Side-chain swaps in a minibinder against a polyketide cyclase family protein

The target is a polyketide cyclase / dehydrase and lipid transport protein from Pseudomonadota.

Target sequence: MTQRRITLIMPASAAEAFEAFHNHDIRRQWDTLLSAAGVEGGGNHPYIGAITFNQGRGWKRHFALRTRFVNYLPPKVAAAVLVEPAGWFHWWAASMRHRDLGNQTSELIYTFNVQLRPRWLGWLLDPLVQRIFEYETRQRFAAMAGYLRDRNDTQAS

Starting minibinder, 67 residues: MSEEEYMEILRDMRIMARAMVKFGITDKDNVIRHLNMFYGDLIDFETVKRRFERVIREDPDLEAVLG

The predicted pose of the binder on its target:
């Protein structure tokens, strides 16, 4: 069993970091890697059973993933799974956990796994695709950290 | 691991498994793979599998689908 785990320190409380990622009105302000994202049926926040869609930019805009939340307990944990195979993606799941560290900082733990289809090709390429997703995810979290830092610096001034 | 943390993980496994089953993920091995992804940073795979089998035994609706 192989998953990838990203652990980062956010310049915000767990509640602030959770909200910045899962409130889609806020997420659109900082997440420049998306061309579209939202909760199917409307609303700004997911819930258990909600389907969210995420559409990339550039050549990735032709690949939208629909994910369904299977756990959602703000500000502690959210988890989602791929609704159905899409394009090359056979299987995808992710969880995000937050822990307050004090002094307006928090730990974010993001765990994910992705598998391609057909499975014989995925056997060969899954590790590479997981490294690419990890790189992009780290860039996304860096952007979120920048947003949170800028927001908190403005308030402290 | 405290008894409270252990019981919280079991509760979360049941919640997630019921959601997965309700929304079409009904293959037991696939459910276990998702649970291992969610908890593999806290507990090892055999522990995930063992705890989930307890969850199934204690939930008639999950047992009916996942057996």
């Amino acid at each position: 069993m192989t998953q990838r785990r990203i652990t980062l320190i956010m310049p915000a409380s767990a509640a602030e970091a959770f909200e910045a990622f899962h409130n889609h009105d806020i997420r659109r302000q900082w997440d420049t890697l998306l061309s579209a994202a939202g909760v199917e049926g409307g609303g700004n926040h997911p819930y258990i059973g909600a389907i969210t869609f995420n559409q990339g930019r550039g050549w990735k805009r032709h690949f939208a993933l629909r994910t369904r939340f299977v756990n959602y307990l703000p500000p502690k944990v959210a988890a989602a799974v791929l609704v159905e195979p899409a394009g090359w993606f056979h299987w995808w799941a992710a969880s995000m956990r937050h822990r307050d560290l004090g002094n307006q900082t928090s730990e974010l733990i993001y765990t994910f796994n992705v598998q391609l289809r057909p499975r014989w090709l995925g056997w060969l390429l899954d590790p590479l695709v997981q490294r690419i997703f990890e790189y992009e995810t780290r860039q996304r979290f860096a952007a979120m950290a920048g947003y949170l830092r800028d927001r908190n610096d403005t308030q402290a001034s | 691991m405290s008894e409270e943390e252990y019981m919280e993980i079991l509760r979360d496994m049941r919640i997630m498994a019921r959601a997965m089953v309700k929304f079409g993920i009904t293959d037991k091995d696939n459910v276990i793979r998702h649970l291992n992804m969610f908890y593999g940073d806290l507990i090892d795979f055999e522990t995930v599998k063992r705890r989930f089998e307890r969850v199934i035994r204690e939930d008639p609706d999950l047992e009916a689908v996942l057996g």

Every structure and outcome here is a computed prediction, untested by experiment.

The first candidate makes two swaps in the binder's second helix, R33L and F38D. Arg33 rests against the target's Met1 and Trp91, while Phe38 covers Val70, Ala79, Val81, Ala93, Ala94 and Ser95 on the target's strands and makes a backbone hydrogen bond to Arg97. Does the pair weaken predicted binding?

Yes, it does, and the starting design remains the parent, the best design so far. The candidate has no reliable placement on the target. A charged aspartate probably suits that largely nonpolar patch poorly, though either swap could contribute.

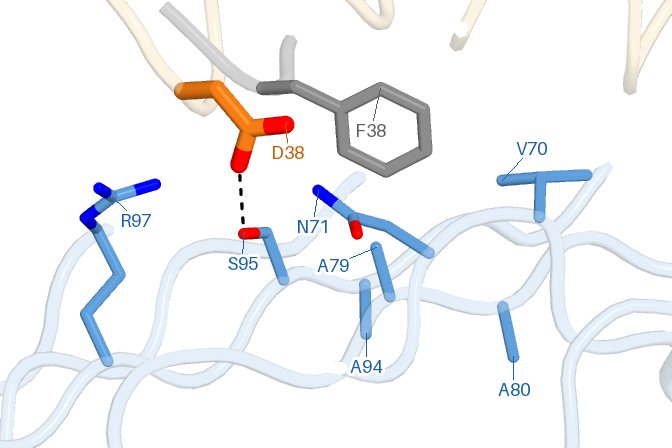
F38D, with the old side chain gray, the new one orange and target residues, including Val70, Ala79 and Ser95, blue. These views use one predicted model apiece and draw its polar contacts as dashes; a bond that most other predictions lack is treated as absent in the text.

Next come F23Y and M37V. Phe23, in the first helix, touches the target's Gly49 and Arg68; Met37, in the second, lies against its Trp91, Ala93, Ala94, Thr111 and Phe112. Is this candidate expected to bind more tightly than the parent?

Yes, far more tightly in the prediction, and both swaps carry forward. Tyr23 keeps the same neighbors. Val37 packs against the target's Trp91, Ala93 and Phe112 and forms a backbone hydrogen bond to Thr111. The shorter side chain may let the helix sit closer, but its share of the gain cannot be separated from tyrosine's.

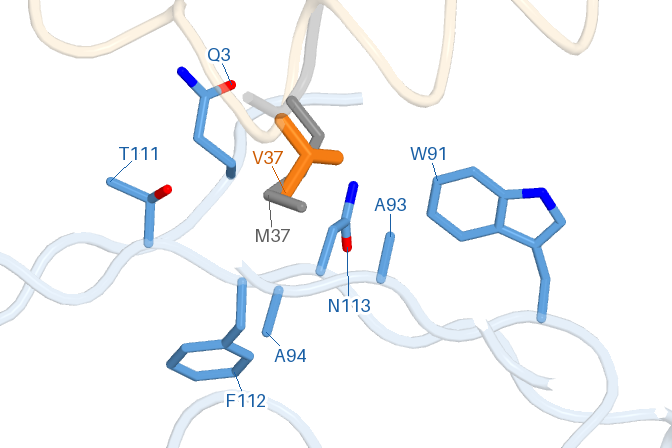
M37V beside target residues Trp91, Ala93, Thr111 and Phe112.

F38I replaces the ring that spans the target's Val70, Ala79, Ala93, Ala94 and Ser95 with a branched nonpolar side chain. Is the predicted binder better, worse or equivalent?

It is far worse. Ile38 reaches only Ala79 and Ser95 of that patch. The binder also loses Ile25's contact with target Val81 and Val37's hydrogen bond to target Thr111. Being nonpolar is apparently not enough without the ring's breadth.

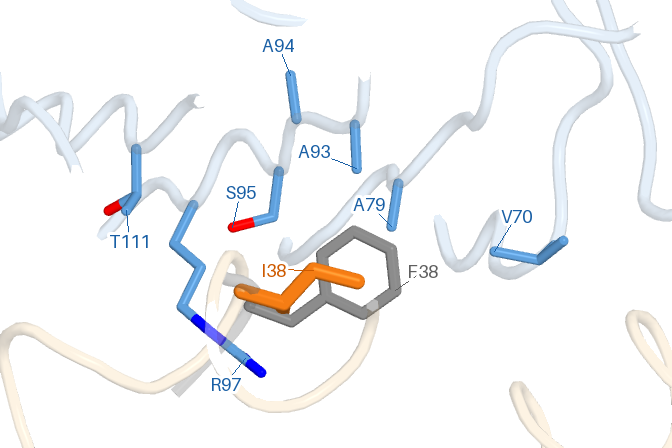
F38I among target residues Val70, Ala79, Ala93 and Ser95.

A19P changes a first-helix alanine that touches the target's Val70, and F38L puts leucine in place of the ring lying across the target's strands. Would you expect weaker binding?

The predicted binding is much weaker, and no dependable bound structure emerges. Proline lacks the backbone hydrogen that helices use for bonding, and leucine offers no flat face, so either could be responsible.

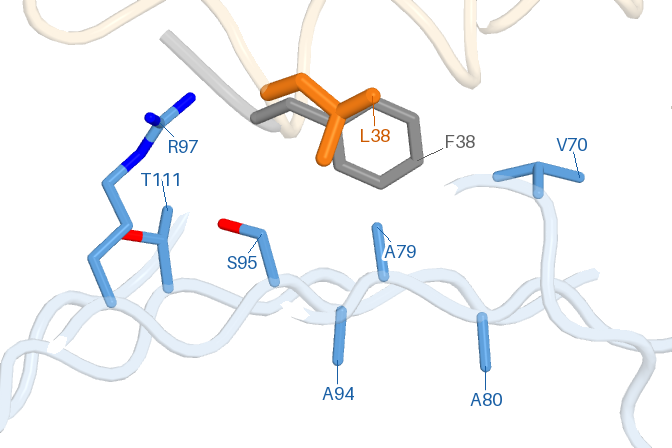
F38L near target residues Val70, Ala79, Ala94 and Ser95.

D12N and Y23Q both fall in the first helix, where Asp12 only grazes the target's Asn71 and Tyr23 leans on its Gly49 and Arg68. Does the modelled grip tighten?

No, it is predicted to loosen greatly, leaving the binder's position uncertain. Losing an aromatic ring against glycine and arginine is a plausible cause, although the lost charge at position 12 may also matter.

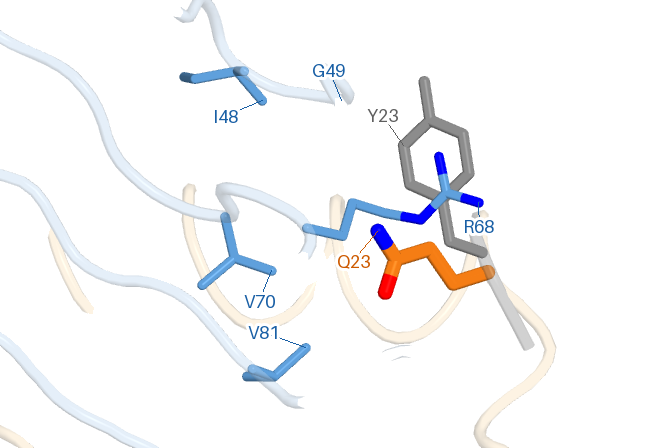
Y23Q, laid onto the parent's pose, near target residues Gly49 and Arg68.

F38R puts a long, positive side chain where phenylalanine covers the target's valine and alanines. How does predicted binding compare: better, worse or the same?

It is worse. Arg38 lies against the target's Val77, Ser95 and Arg97, while binder Val37 picks up target Ala94. Leaving the nonpolar patch and approaching the like charge of Arg97 probably both carry a cost.

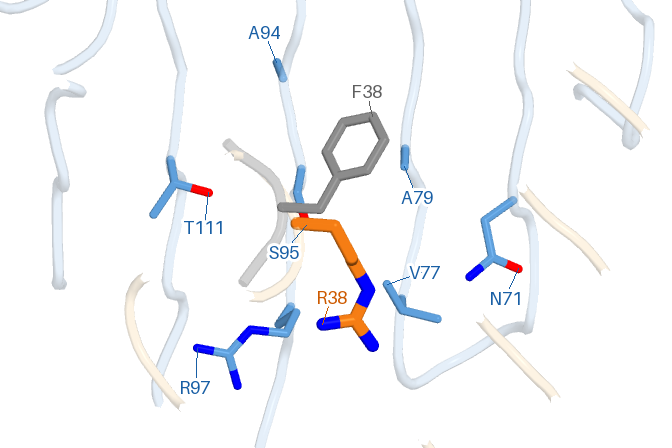
F38R with target residues Val77, Ala79, Ser95 and Arg97.

Another candidate combines M16F and H34N. Met16, in the first helix, contacts the target's Val70 and Asn71; His34, in the second, meets its Val81, Trp91 and Ala93. Is the result a weaker binder?

Yes, it is computed to be weaker. Phe16 adds target Ala79, Asp12 bonds with target Asn71 and Arg97, and Phe38 reaches target Val81. However, Asn34 makes only a hydrogen bond to target Trp91, and the binder's Ile25 and Asn30 let go of Val81 and Trp91, respectively. Lost packing around position 34 may outweigh the gains, but neither swap is tested alone.

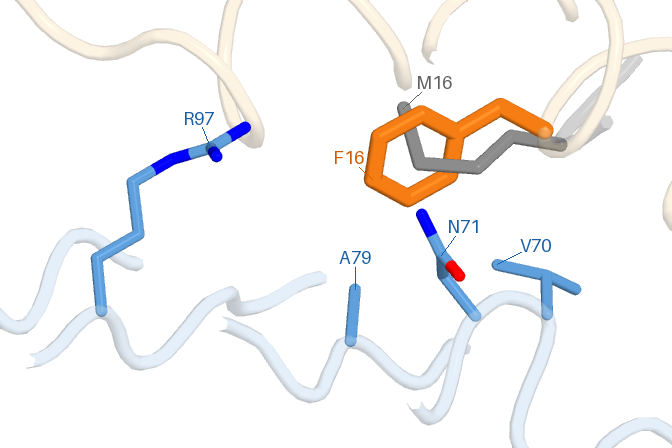
M16F beside target residues Val70, Asn71 and Ala79.

Now F38D is paired with D41Q. Phe38 covers the nonpolar patch, and Asp41, further along the second helix, touches the target's Arg5 and Thr111 and forms a salt bridge with its Arg97. Should this candidate hold on more tightly than the parent?

No, its predicted hold is far weaker, with no trustworthy arrangement of the two proteins. The likely trouble is that it adds a charge over nonpolar surface while removing one that has a partner.

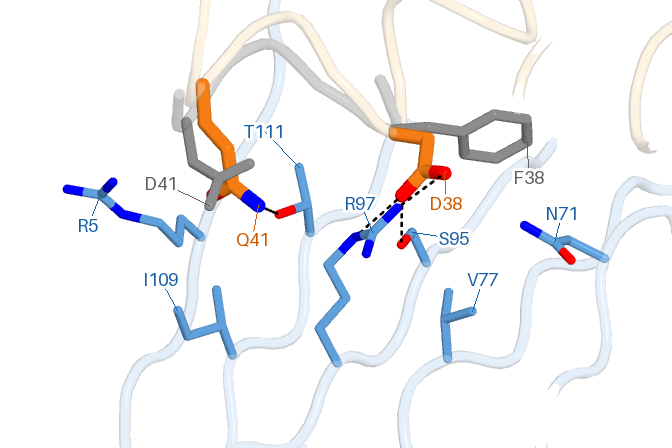
F38D and D41Q near target residues Arg5, Ser95, Arg97 and Thr111.

L42V shortens a second-helix leucine that just brushes the target's Arg97. Better binder, worse binder or equivalent?

The prediction is about equivalent, and the parent stays. Val42 makes no lasting contact with the target, which suggests that leucine's light touch contributes little in this parent.

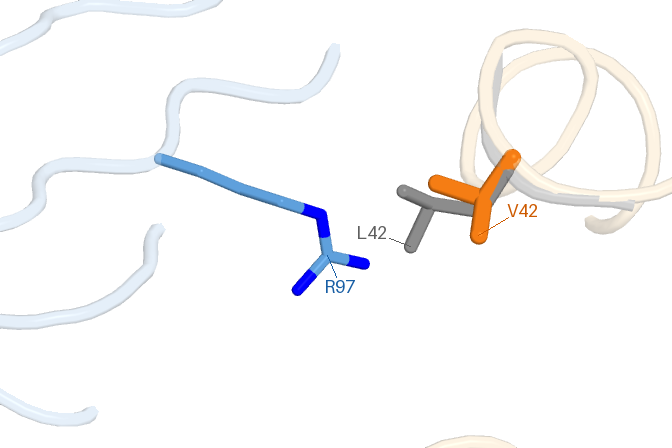
L42V and the target's Arg97.

H34K exchanges the ring nestled against the target's Val81, Trp91 and Ala93 for a flexible, charged chain. Does that reduce the expected affinity?

Yes, expected affinity falls. Lys34 keeps Val81 and Trp91 but misses Ala93, and binder Ile25 parts from target Val81. A ring may fill this mostly nonpolar corner better than lysine can.

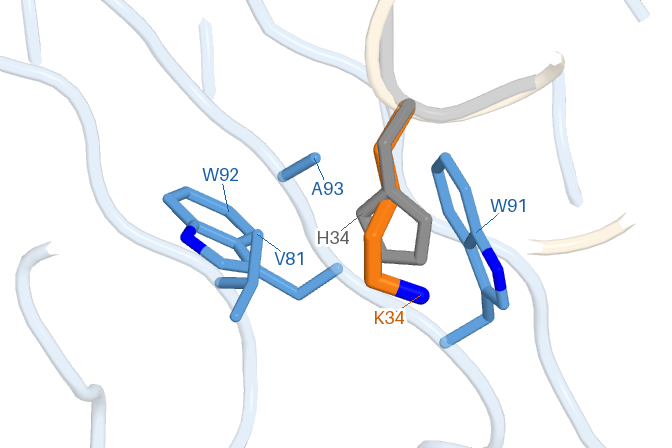
H34K among target residues Val81, Trp91 and Ala93.

D12L and Y23P replace the aspartate at the fringe of the target's Asn71 and the tyrosine resting on its Gly49 and Arg68. Is tighter binding predicted?

No, it comes out far weaker, and the bound position is too uncertain to read contacts from. Proline removes the ring and may distort the first helix, though a contribution from Leu12 cannot be excluded.

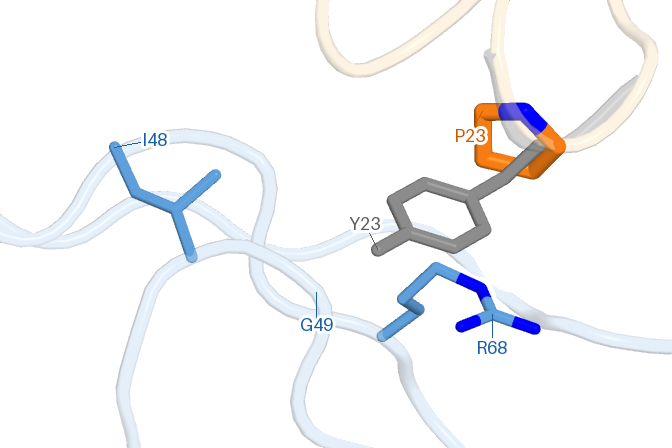
Y23P, laid onto the parent's pose, beside target residues Ile48, Gly49 and Arg68.

M16T puts a small polar residue where methionine meets the target's Val70 and Asn71. Would you rate it better, worse or equivalent?

It is a better binder in the prediction and becomes the parent. Thr16 still touches Val70 and now hydrogen bonds to Asn71, as does binder Asp12. Phe38 gains target Val81, and Val37 trades its hydrogen bond to target Thr111 for packing. Threonine seems to suit both neighbors, offering a methyl group for valine and a hydroxyl for asparagine.

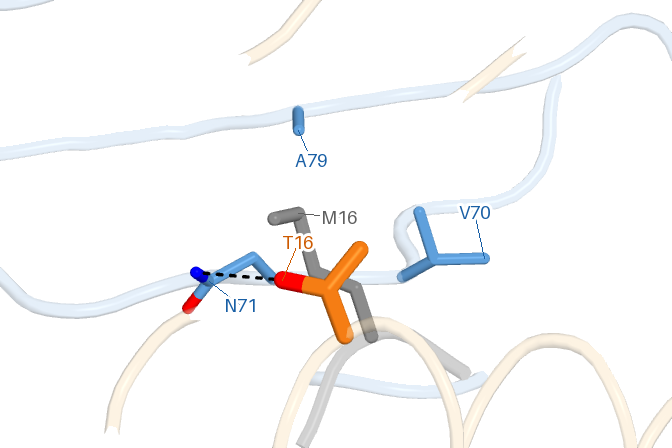
M16T with target residues Val70, Asn71 and Ala79.

V37F enlarges the side chain seated against the target's Trp91, Ala93, Thr111 and Phe112. Might binding be weaker for it?

Yes, modelled binding weakens. Phe37 additionally reaches the target's Met1, Gln3, Ala94 and Asn113, and Asp41 gains a salt bridge to target Arg5. Yet binder Asn36 loses its backbone hydrogen bond to Gln3, Asn30 its bond to Trp91, and Tyr39 its contact with target Arg97. The bulky ring may shift the helix, touching more of the target while fitting it less well.

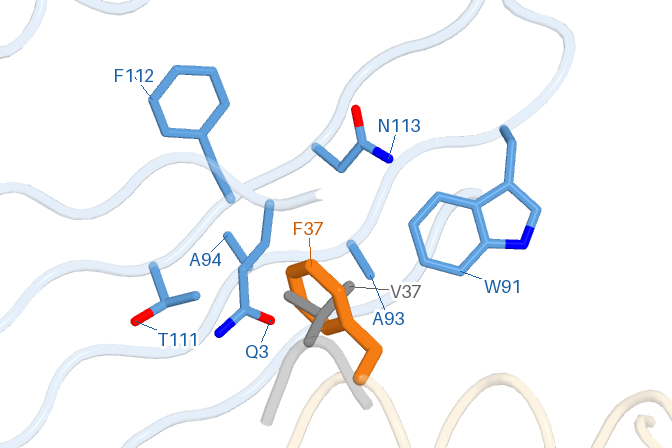
V37F among target residues Gln3, Trp91, Thr111, Phe112 and Asn113.

G40S adds a small side chain to the second helix, where glycine scarcely reaches the target's Gln3. Does this candidate bind more tightly than the parent?

Yes, it is predicted to, and it becomes the parent. Ser40 hydrogen bonds to the target's Gln3 and Arg5, with a backbone bond to Arg5 as well. Asp41 regains its salt bridge with target Arg97 and touches Ile109, and Phe38 adds target Ala80, although binder Asn36 loses its bond to Gln3. Serine probably helps by engaging polar groups that glycine leaves unused.

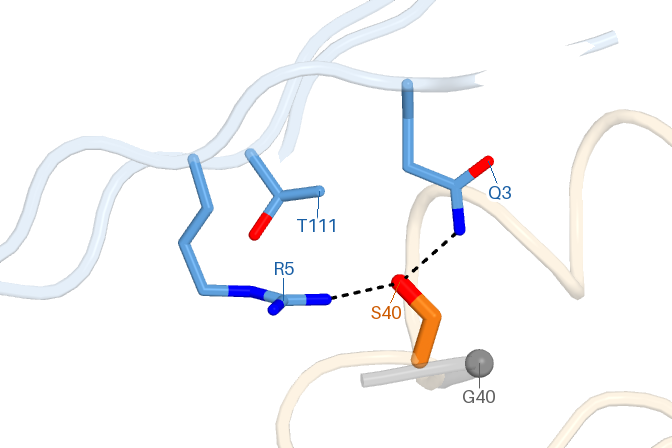
G40S beside target residues Gln3, Arg5 and Thr111.

H34Y sets a larger ring where histidine contacts the target's Val81, Trp91 and Ala93. Does predicted binding improve, decline or hold level?

It holds roughly level, so the parent keeps histidine. Tyr34 retains those contacts and adds a hydrogen bond to Trp91, while binder Ile25 loses Val81. Since the Ile25 contact also disappears with lysine and asparagine, their poorer showing may owe more to losing the ring and its contact with Ala93.

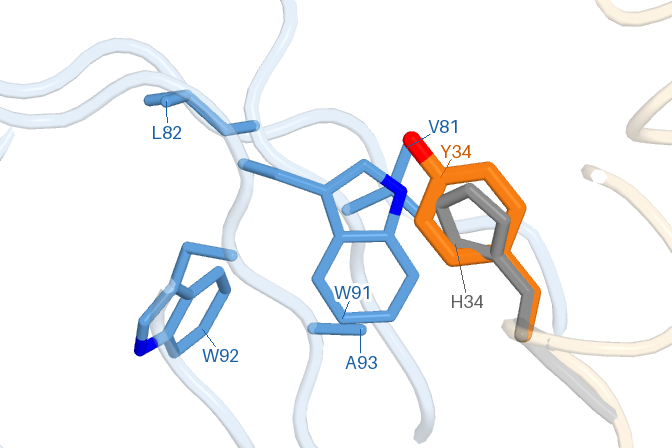
H34Y with target residues Val81, Trp91 and Ala93.

Y39E replaces a second-helix tyrosine lying against the target's Arg97 with a negatively charged glutamate. Is the binder expected to be weaker?

Yes, far weaker by prediction, even though Glu39 and binder Asp12 both form salt bridges with Arg97. His34 gains a hydrogen bond to target Trp91 and Phe38 a backbone bond to target Ser95, but Ile25, Asn30 and Phe38 lose their respective contacts with the target's Val81, Trp91 and Ala80. These exchanges do not readily explain so large a drop; perhaps charge pairing cannot replace a ring lying against arginine.

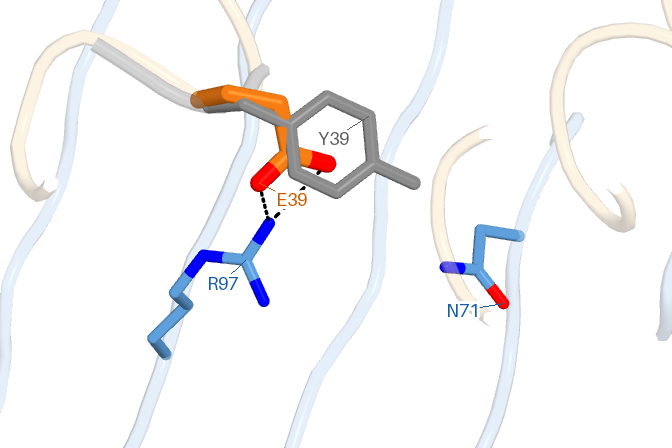
Y39E near target residues Asn71 and Arg97.

The best design overall carries M16T, F23Y, M37V and G40S. It is predicted to bind far better than the starting design, and its interface is modelled with confidence.

Final sequence: MSEEEYMEILRDMRITARAMVKYGITDKDNVIRHLNVFYSDLIDFETVKRRFERVIREDPDLEAVLG

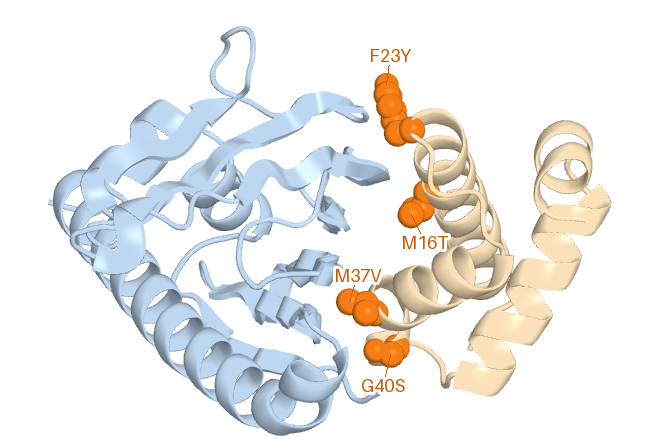
The final complex, with the target pale blue, the binder pale orange and side chains that differ from the start as orange spheres.

The predictions favor a binder whose second helix lays rings against the target's strands: phenylalanine at 38 on the valine and alanine patch, histidine or tyrosine at 34 beside target Trp91, and tyrosine at 39 against target Arg97. Compact residues suit the positions between, with valine at 37 and a hydrogen-bonding serine at 40, while Asp41 supplies a charge partner for Arg97. On the first helix, they favor threonine at 16 for the target's Val70 and Asn71, and probably an aromatic residue at 23, although Tyr23 and Val37 show their benefit only as a pair.

They disfavor charged or smaller aliphatic side chains at binder position 38, lysine at 34, a bulky ring at 37, glutamate at 39 and, judging from paired swaps, proline in the first helix. Extra contacts or salt bridges appear to be a poor trade when they disturb the packing already in place.